User: The target is a Mycobacterium Immunity protein 63 domain-containing protein, possibly just one domain of it: MVEDKTAHLQSEVNRIAALLNARPIQAGVVLKDDDRNVYIDDDGRYHYDYWERGRQRVDHVGDIDEALYWFACDIAFDIGGSYAARHRPRDQDPRILMWAKQYEVLNRVNPDWAARCVRETAELLRRWGKHDDVALLPNIPGRDG

The starting minibinder has 63 residues: NIKEEFKEILRKRRGDVAAEYSEEDVRALIDNLLDLPYTLGRLRRFLDSITAEELRRSIENAR

Structure prediction before any mutation:
Amino acid sequence: MVEDKTAHLQSEVNRIAALLNARPIQAGVVLKDDDRNVYIDDDGRYHYDYWERGRQRVDHVGDIDEALYWFACDIAFDIGGSYAARHRPRDQDPRILMWAKQYEVLNRVNPDWAARCVRETAELLRRWGKHDDVALLPNIPGRDG
Amino acid sequence: NIKEEFKEILRKRRGDVAAEYSEEDVRALIDNLLDLPYTLGRLRRFLDSITAEELRRSIENAR
């Protein structure tokens, strides 16, 4: 039962990773060093979490679509960060390029996820009092509230 | 100190390239990377994925 659902979860992780031109992760395994995990708990809830040296830093819990959304966002964030680091602009905040690339690659997977990720990032920046930084995000409907 | 942690990770994981450069050059790269919202985990993944040629170019461009 969980094994069948984990196989489906693995299939979806593989599909999203392929669309992002990235390596998938193994579903249903929880590694606790410097690891990102996707798995189903005993109550049937889906997790996307991150561990750092035995300590769980982030744990997103929901249905399969929520876990896959967070997986895609995190992979796309890495792609955006790597792109901005390699192509660092001289005369602008490099986060402009990073977030634009994240948005671009998420659009290959799911345009609704790409827009949602921008809106959630904007909300987080506002909660942190970083209102001026919201303008660095892609200018999509709902970015500004 | 986040800069010292970044430097330690860079030397440990990419000593193949970092050993070719001065402390000042390495520090300049780390300063550039810290303009991005990198965590230690994201830094490790970046360093594991970047080629030696790309990393050399990044260090030299940070000068």

Where do they meet?

Expert: Mostly along the target's helices. Its Phe77, Gly81, Ala84, Ala85, Pro94 and Met98 form a largely nonpolar surface, bordered by acidic Asp34, Asp74 and Asp78 and basic Arg36, Arg86 and Arg88. Every structure and binding outcome here is predicted, and none is measured.

User: The first round changes binder asparagine 32 to valine. Asn32 rests against target Arg88 and hydrogen-bonds to it through the backbone. What happens to binding?

Expert: It is predicted to improve. Val32 lies against target Arg88 and Pro94, probably suiting the nonpolar proline ring. Binder Asp35 loses its salt bridge to Arg88, while binder Arg42 and Asn61 gain hydrogen bonds to the target's backbone. This becomes the parent, the best design so far, on which the next replacement is made.

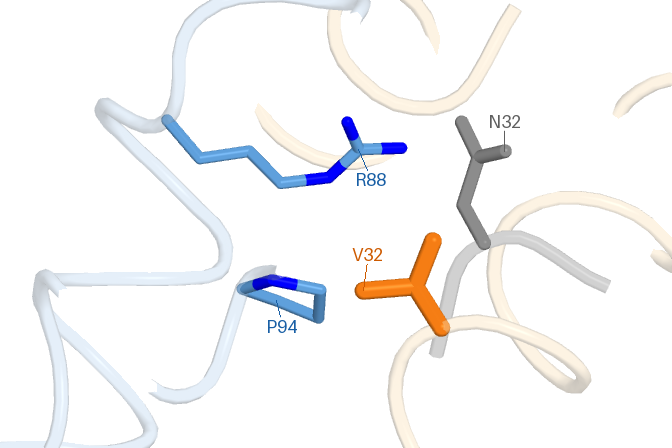
Asparagine 32 to valine near target Arg88 and Pro94, with the old side chain gray, the new one orange and target residues blue. Only one of the repeated predictions is pictured each time, with dashes for its possible hydrogen bonds; some don't hold up in repeat predictions, and the text doesn't count them.

User: Binder Arg57 only grazes target Arg86 and His87. Is arginine 57 to glutamine worse at binding than the parent?

Expert: No, it is predicted to be better, and it is carried forward. Gln57 settles against Arg86, and binder Asn61 shifts its hydrogen bond from the backbone of target Arg86 to that of Arg88. Removing a positive charge beside an arginine plausibly eases repulsion.

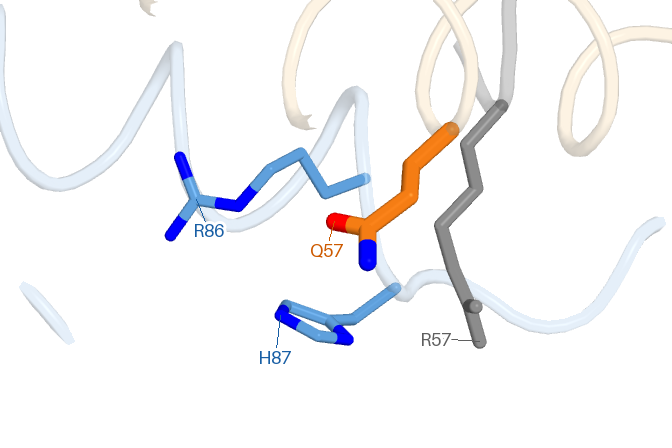
Arginine 57 to glutamine, with target Arg86 and His87.

User: Binder Leu33 just brushes target Ala85. Should leucine 33 to lysine count as a downgrade?

Expert: Yes, a large predicted downgrade, so the parent stays. No reliable bound arrangement emerges. Leucine may support the binder's own helix packing, a job ill suited to a charged side chain.

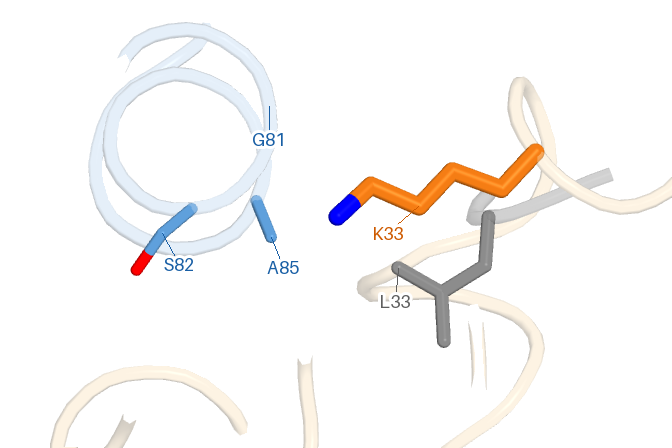
Leucine 33 to lysine, laid onto the parent's pose, with target Gly81, Ser82 and Ala85.

User: At the same spot beside target Ala85, is leucine 33 to serine likely to make the binder stickier?

Expert: No, it is expected to be far less sticky, and it is set aside. Its placement on the target is also uncertain. With a long charged residue and a small polar one both faring badly, this position probably needs hydrophobic bulk.

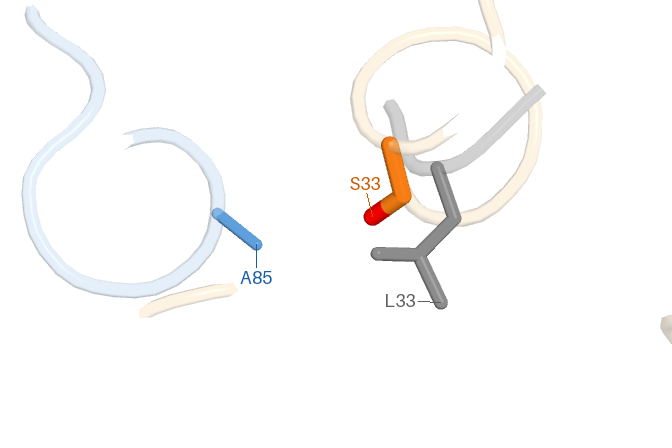
Leucine 33 to serine, with target Ala85.

User: In the parent, Ile50 makes only glancing contact with target Ser82. Is binding diminished by isoleucine 50 to histidine?

Expert: Yes, predicted binding is greatly diminished, and Ile50 stays. There is no dependable complex from which to read contacts. This loop isoleucine may help hold the neighbouring binder helices together in a way a more polar ring cannot.

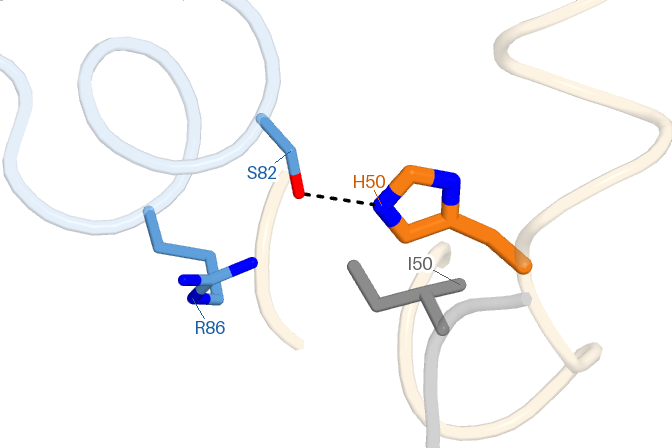
Isoleucine 50 to histidine, with target Ser82 and Arg86.

User: Binder Arg42 lies against target Phe77, hydrogen-bonds to its backbone and forms a salt bridge with Asp78. Is arginine 42 to tryptophan a gain or a loss?

Expert: Seemingly a large loss in computed binding, so the parent stands. The variant finds no convincing seat on the target. Tryptophan offers a broad packing surface but no charge to pair with Asp78, which may be the trouble.

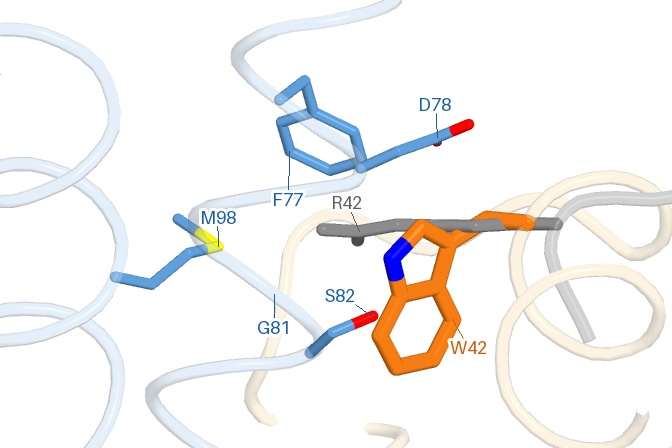
Arginine 42 to tryptophan, with target Phe77, Asp78, Gly81, Ser82 and Met98.

User: Binder Gly41, early in the fourth helix, scarcely reaches target Tyr50. What does glycine 41 to valine do to binding?

Expert: It sharply impairs predicted binding and is dropped. Yet Val41 presses on target Asp34 and Glu52, binder Thr39 and Leu40 gain hydrogen bonds to Glu52, and Leu40 meets target Arg53. These added contacts don't explain the result; perhaps the branched side chain strains a close approach.

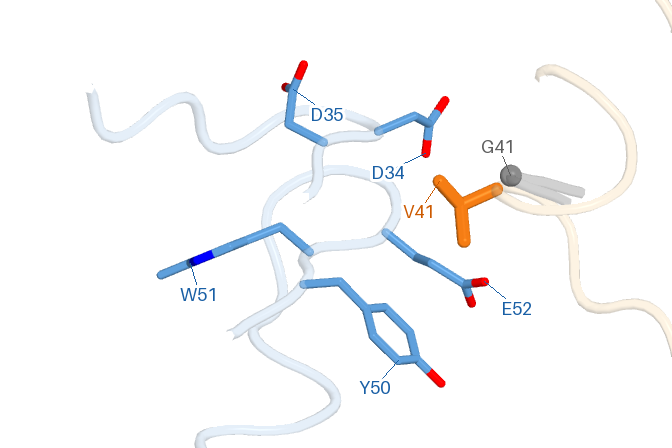
Glycine 41 to valine, with target Asp34, Tyr50 and Glu52 among the residues drawn.

User: Back to binder Arg42, which touches target Phe77 and Asp78. Does arginine 42 to valine bind worse than the parent?

Expert: Yes, far worse in the prediction, and Arg42 remains. No trustworthy docking results. Like tryptophan, valine cannot form the salt bridge, which suggests that nonpolar contact alone is insufficient here.

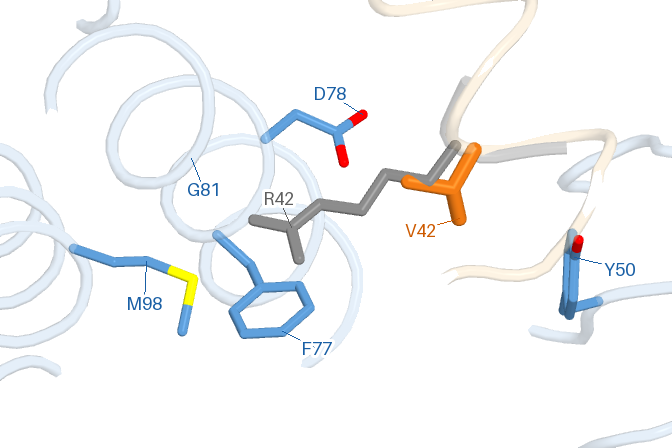
Arginine 42 to valine, laid onto the parent's pose, with target residues including Phe77 and Asp78.

User: Binder Pro37 sits in a loop and, in the current parent, has no consistent target contact. Is proline 37 to glycine a downgrade?

Expert: No, a large predicted upgrade, and the new parent. Gly37 has no lasting contact either, but binder Leu36 now reaches target Ala84. Binder Arg42 gains a salt bridge with target Asp74 while losing its hydrogen bond to Phe77. Glycine allows backbone angles that proline forbids, so the loop may seat its neighbours better.

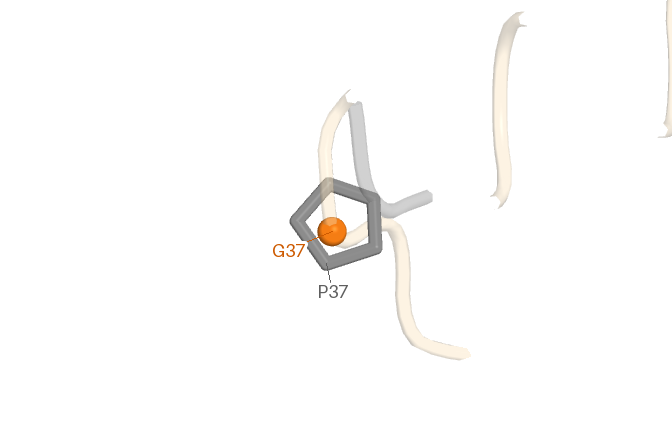
Proline 37 to glycine, with no target residue close enough to be drawn.

User: Binder Leu29 lightly touches target Ala85. Is leucine 29 to alanine likely to make the binder stickier?

Expert: No, it is modelled as less sticky, so Leu29 is kept. Ala29 makes no regular contact with the target. With so little interface lost, the cost may lie in poorer packing within the binder.

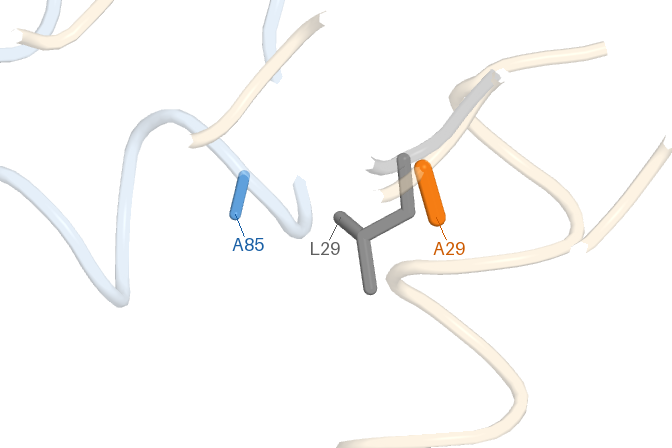
Leucine 29 to alanine, with target Ala85.

User: Binder Leu36 nestles among target Gly81, Ala84, Pro94, Arg95 and Met98. Does leucine 36 to glutamate diminish binding?

Expert: Yes, computed binding falls steeply, and the parent is unchanged. The complex no longer takes a well-defined form. Burying a carboxylate in this mostly nonpolar pocket is probably costly, even with Arg95 nearby.

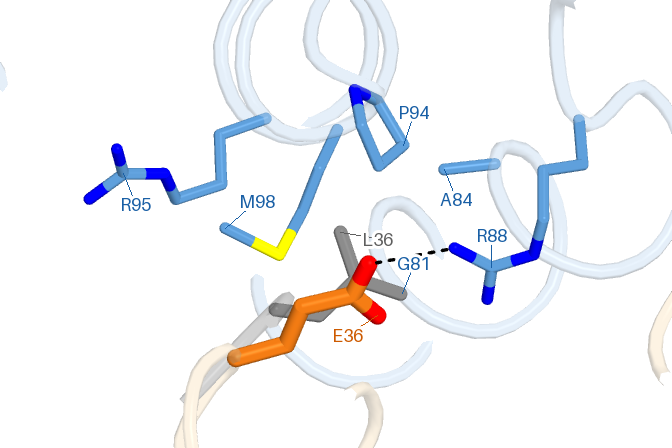
Leucine 36 to glutamate, with target Gly81, Ala84, Arg88, Pro94, Arg95 and Met98.

User: In that same target pocket, would you call leucine 36 to serine a gain or a loss?

Expert: A large predicted loss, so Leu36 stays. Again the binder's position is unresolved. Serine is uncharged, so the shared problem seems to be the absence of a hydrophobic side chain to fill the pocket.

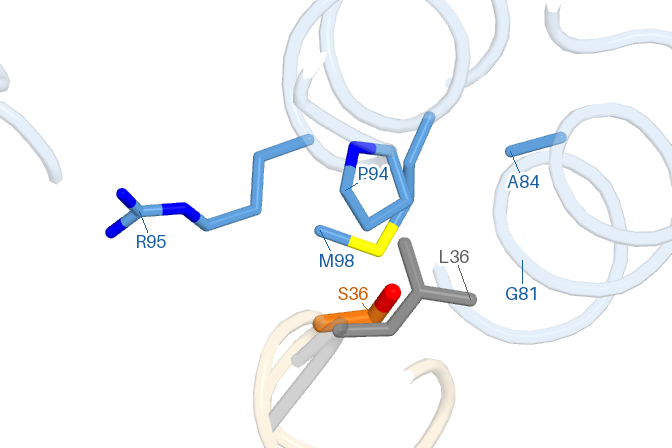
Leucine 36 to serine, with target Gly81, Ala84, Pro94, Arg95 and Met98.

User: Binder Arg42 now bridges target Asp74 and Asp78 and leans on Phe77, with the like charge of target Arg36 nearby. How does arginine 42 to lysine affect binding?

Expert: It impairs predicted binding, though less than tryptophan or valine did in their rounds, and is not kept. Lys42 still meets Phe77, as binder Tyr38 now does, but the salt bridges vanish. Charge alone seems insufficient; arginine's longer reach and forked tip probably let it span the aspartates.

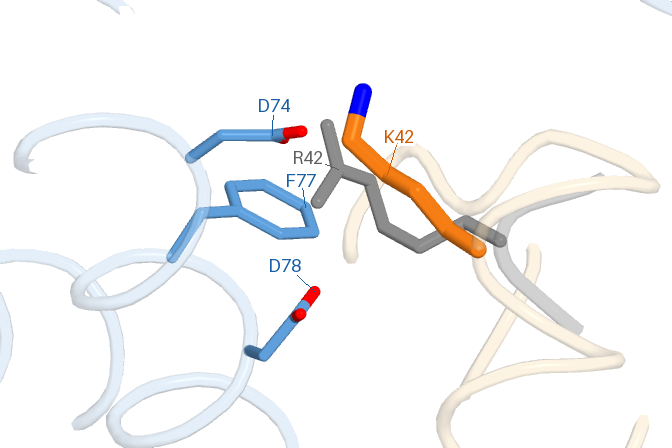
Arginine 42 to lysine, with target Asp74, Phe77 and Asp78.

User: Binder Ser49, at the end of the fourth helix, has no stable partner on the target. Is serine 49 to aspartate worse than the parent?

Expert: No, it is predicted to bind better and becomes the parent. Asp49 forms a salt bridge with target Arg23, the likely source of the gain. Binder Leu40 also picks up contacts with target Asp34 and Glu52, while binder Arg45 stops pressing against target Arg36.

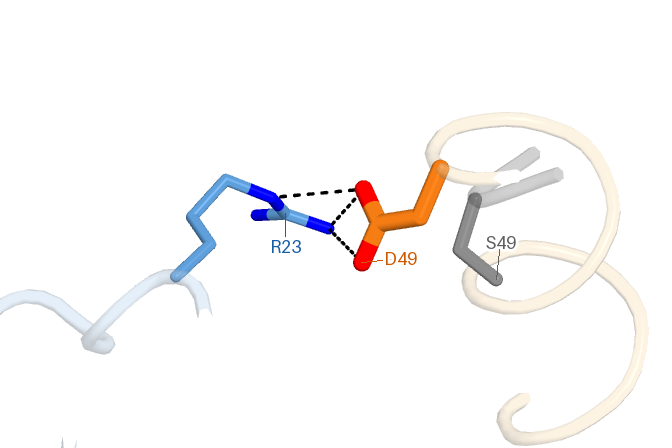
Serine 49 to aspartate, with target Arg23.

User: Binder Ala62, near the chain's end, skims target Arg88. Should alanine 62 to aspartate be considered a downgrade?

Expert: Yes, a predicted downgrade, and Ala62 stays. Asp62 does form a salt bridge with Arg88, but contacts shift elsewhere: binder Leu36 trades target Gly81 for Ala85, and binder Thr39 loses its hold on target Tyr50. An exposed charge pair may be worth less than that rearrangement costs.

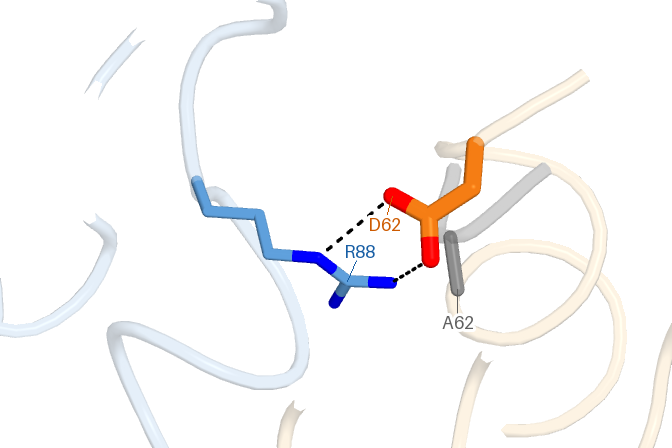
Alanine 62 to aspartate, with the old binder laid onto the new pose beside target Arg88.

User: Binder Phe46 rests on target Ser82. Is phenylalanine 46 to methionine likely to be stickier?

Expert: No, it is expected to be less sticky, so the parent holds. Met46 has no persistent target contact, binder Thr39 parts from target Tyr50, and binder Leu40 from target Asp34. A rigid ring may brace this region better than a flexible chain.

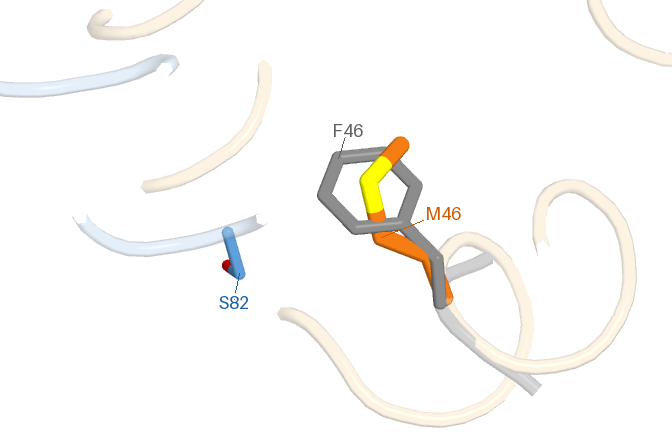
Phenylalanine 46 to methionine, with target Ser82.

User: Binder Glu5, in the first helix, forms a salt bridge with target Arg53. Is binding diminished by glutamate 5 to aspartate?

Expert: No, predicted binding is about the same, and the parent keeps Glu5. Asp5 makes the same bridge, so the flexible arginine apparently accommodates either length of acid.

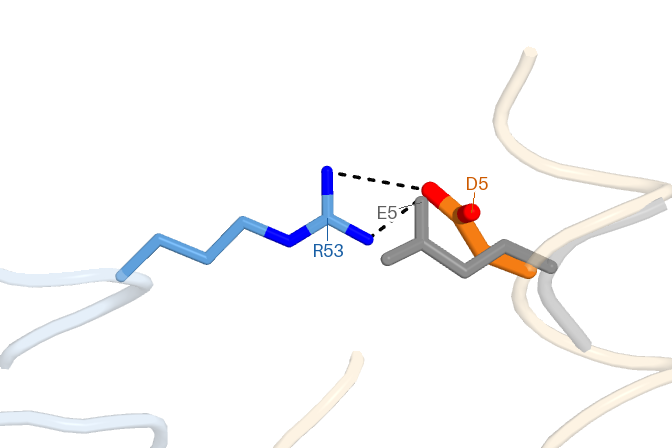
Glutamate 5 to aspartate, with target Arg53.

User: Returning to binder Phe46 against target Ser82, is phenylalanine 46 to tyrosine a gain or a loss?

Expert: Seemingly neither; it is a wash in the predictions, and Phe46 stays. Tyr46 keeps the Ser82 contact, although binder Thr39 loses its hydrogen bond to target Tyr50. Taken with methionine, this suggests that the aromatic ring matters and the hydroxyl adds little.

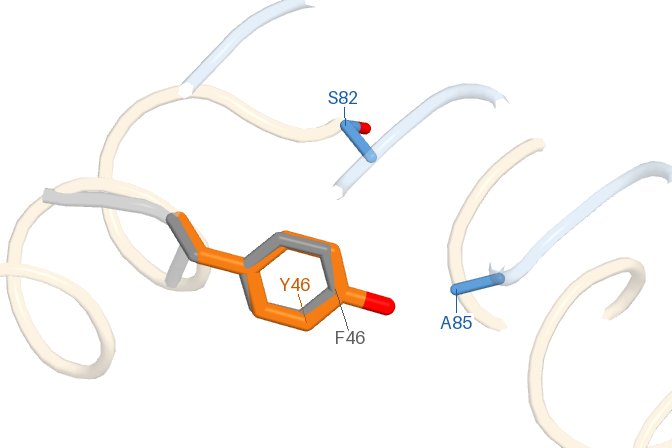
Phenylalanine 46 to tyrosine, with target Ser82 and Ala85.

User: Which design is best overall?

Expert: The one combining asparagine 32 to valine, arginine 57 to glutamine, proline 37 to glycine and serine 49 to aspartate. It is predicted to bind far better than the start: NIKEEFKEILRKRRGDVAAEYSEEDVRALIDVLLDLGYTLGRLRRFLDDITAEELRQSIENAR

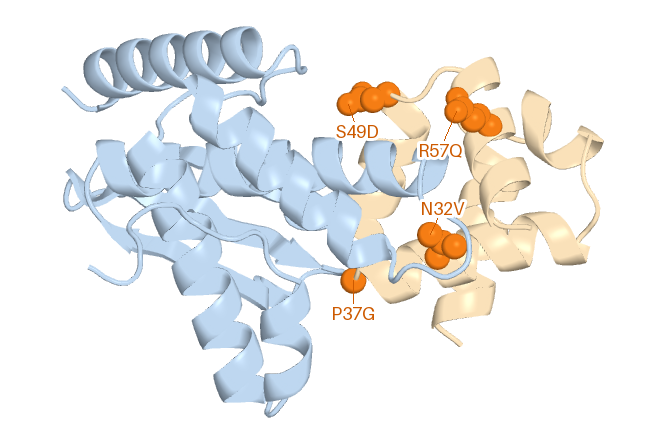
The whole final complex, with the target pale blue, the binder pale orange and side chains that differ from the start as orange spheres.

User: What does this target want from a binder?

Expert: The predictions favor two main anchors: hydrophobic Leu36 in the pocket around target Ala84, Pro94 and Met98, and Arg42 across target Asp74, Phe77 and Asp78. Between them, they favor glycine at binder positions 37 and 41, flanking Tyr38, Thr39 and Leu40, which meet target Ser82, Tyr50 and Glu52 respectively.

Around that centre, they favor an aromatic ring at binder position 46 against target Ser82, acids at 49 and 5 facing target Arg23 and Arg53, neutral glutamine at 57 beside target Arg86, and valine over asparagine at 32.

They disfavor polar residues at 36, giving up arginine at 42, valine at 41 and proline at 37. Binder Leu29, Leu33 and Ile50 are best left large and hydrophobic although they hardly meet the target, probably because they support the fold. A new contact is also no guarantee: aspartate at 62 gains a salt bridge and still lowers predicted binding.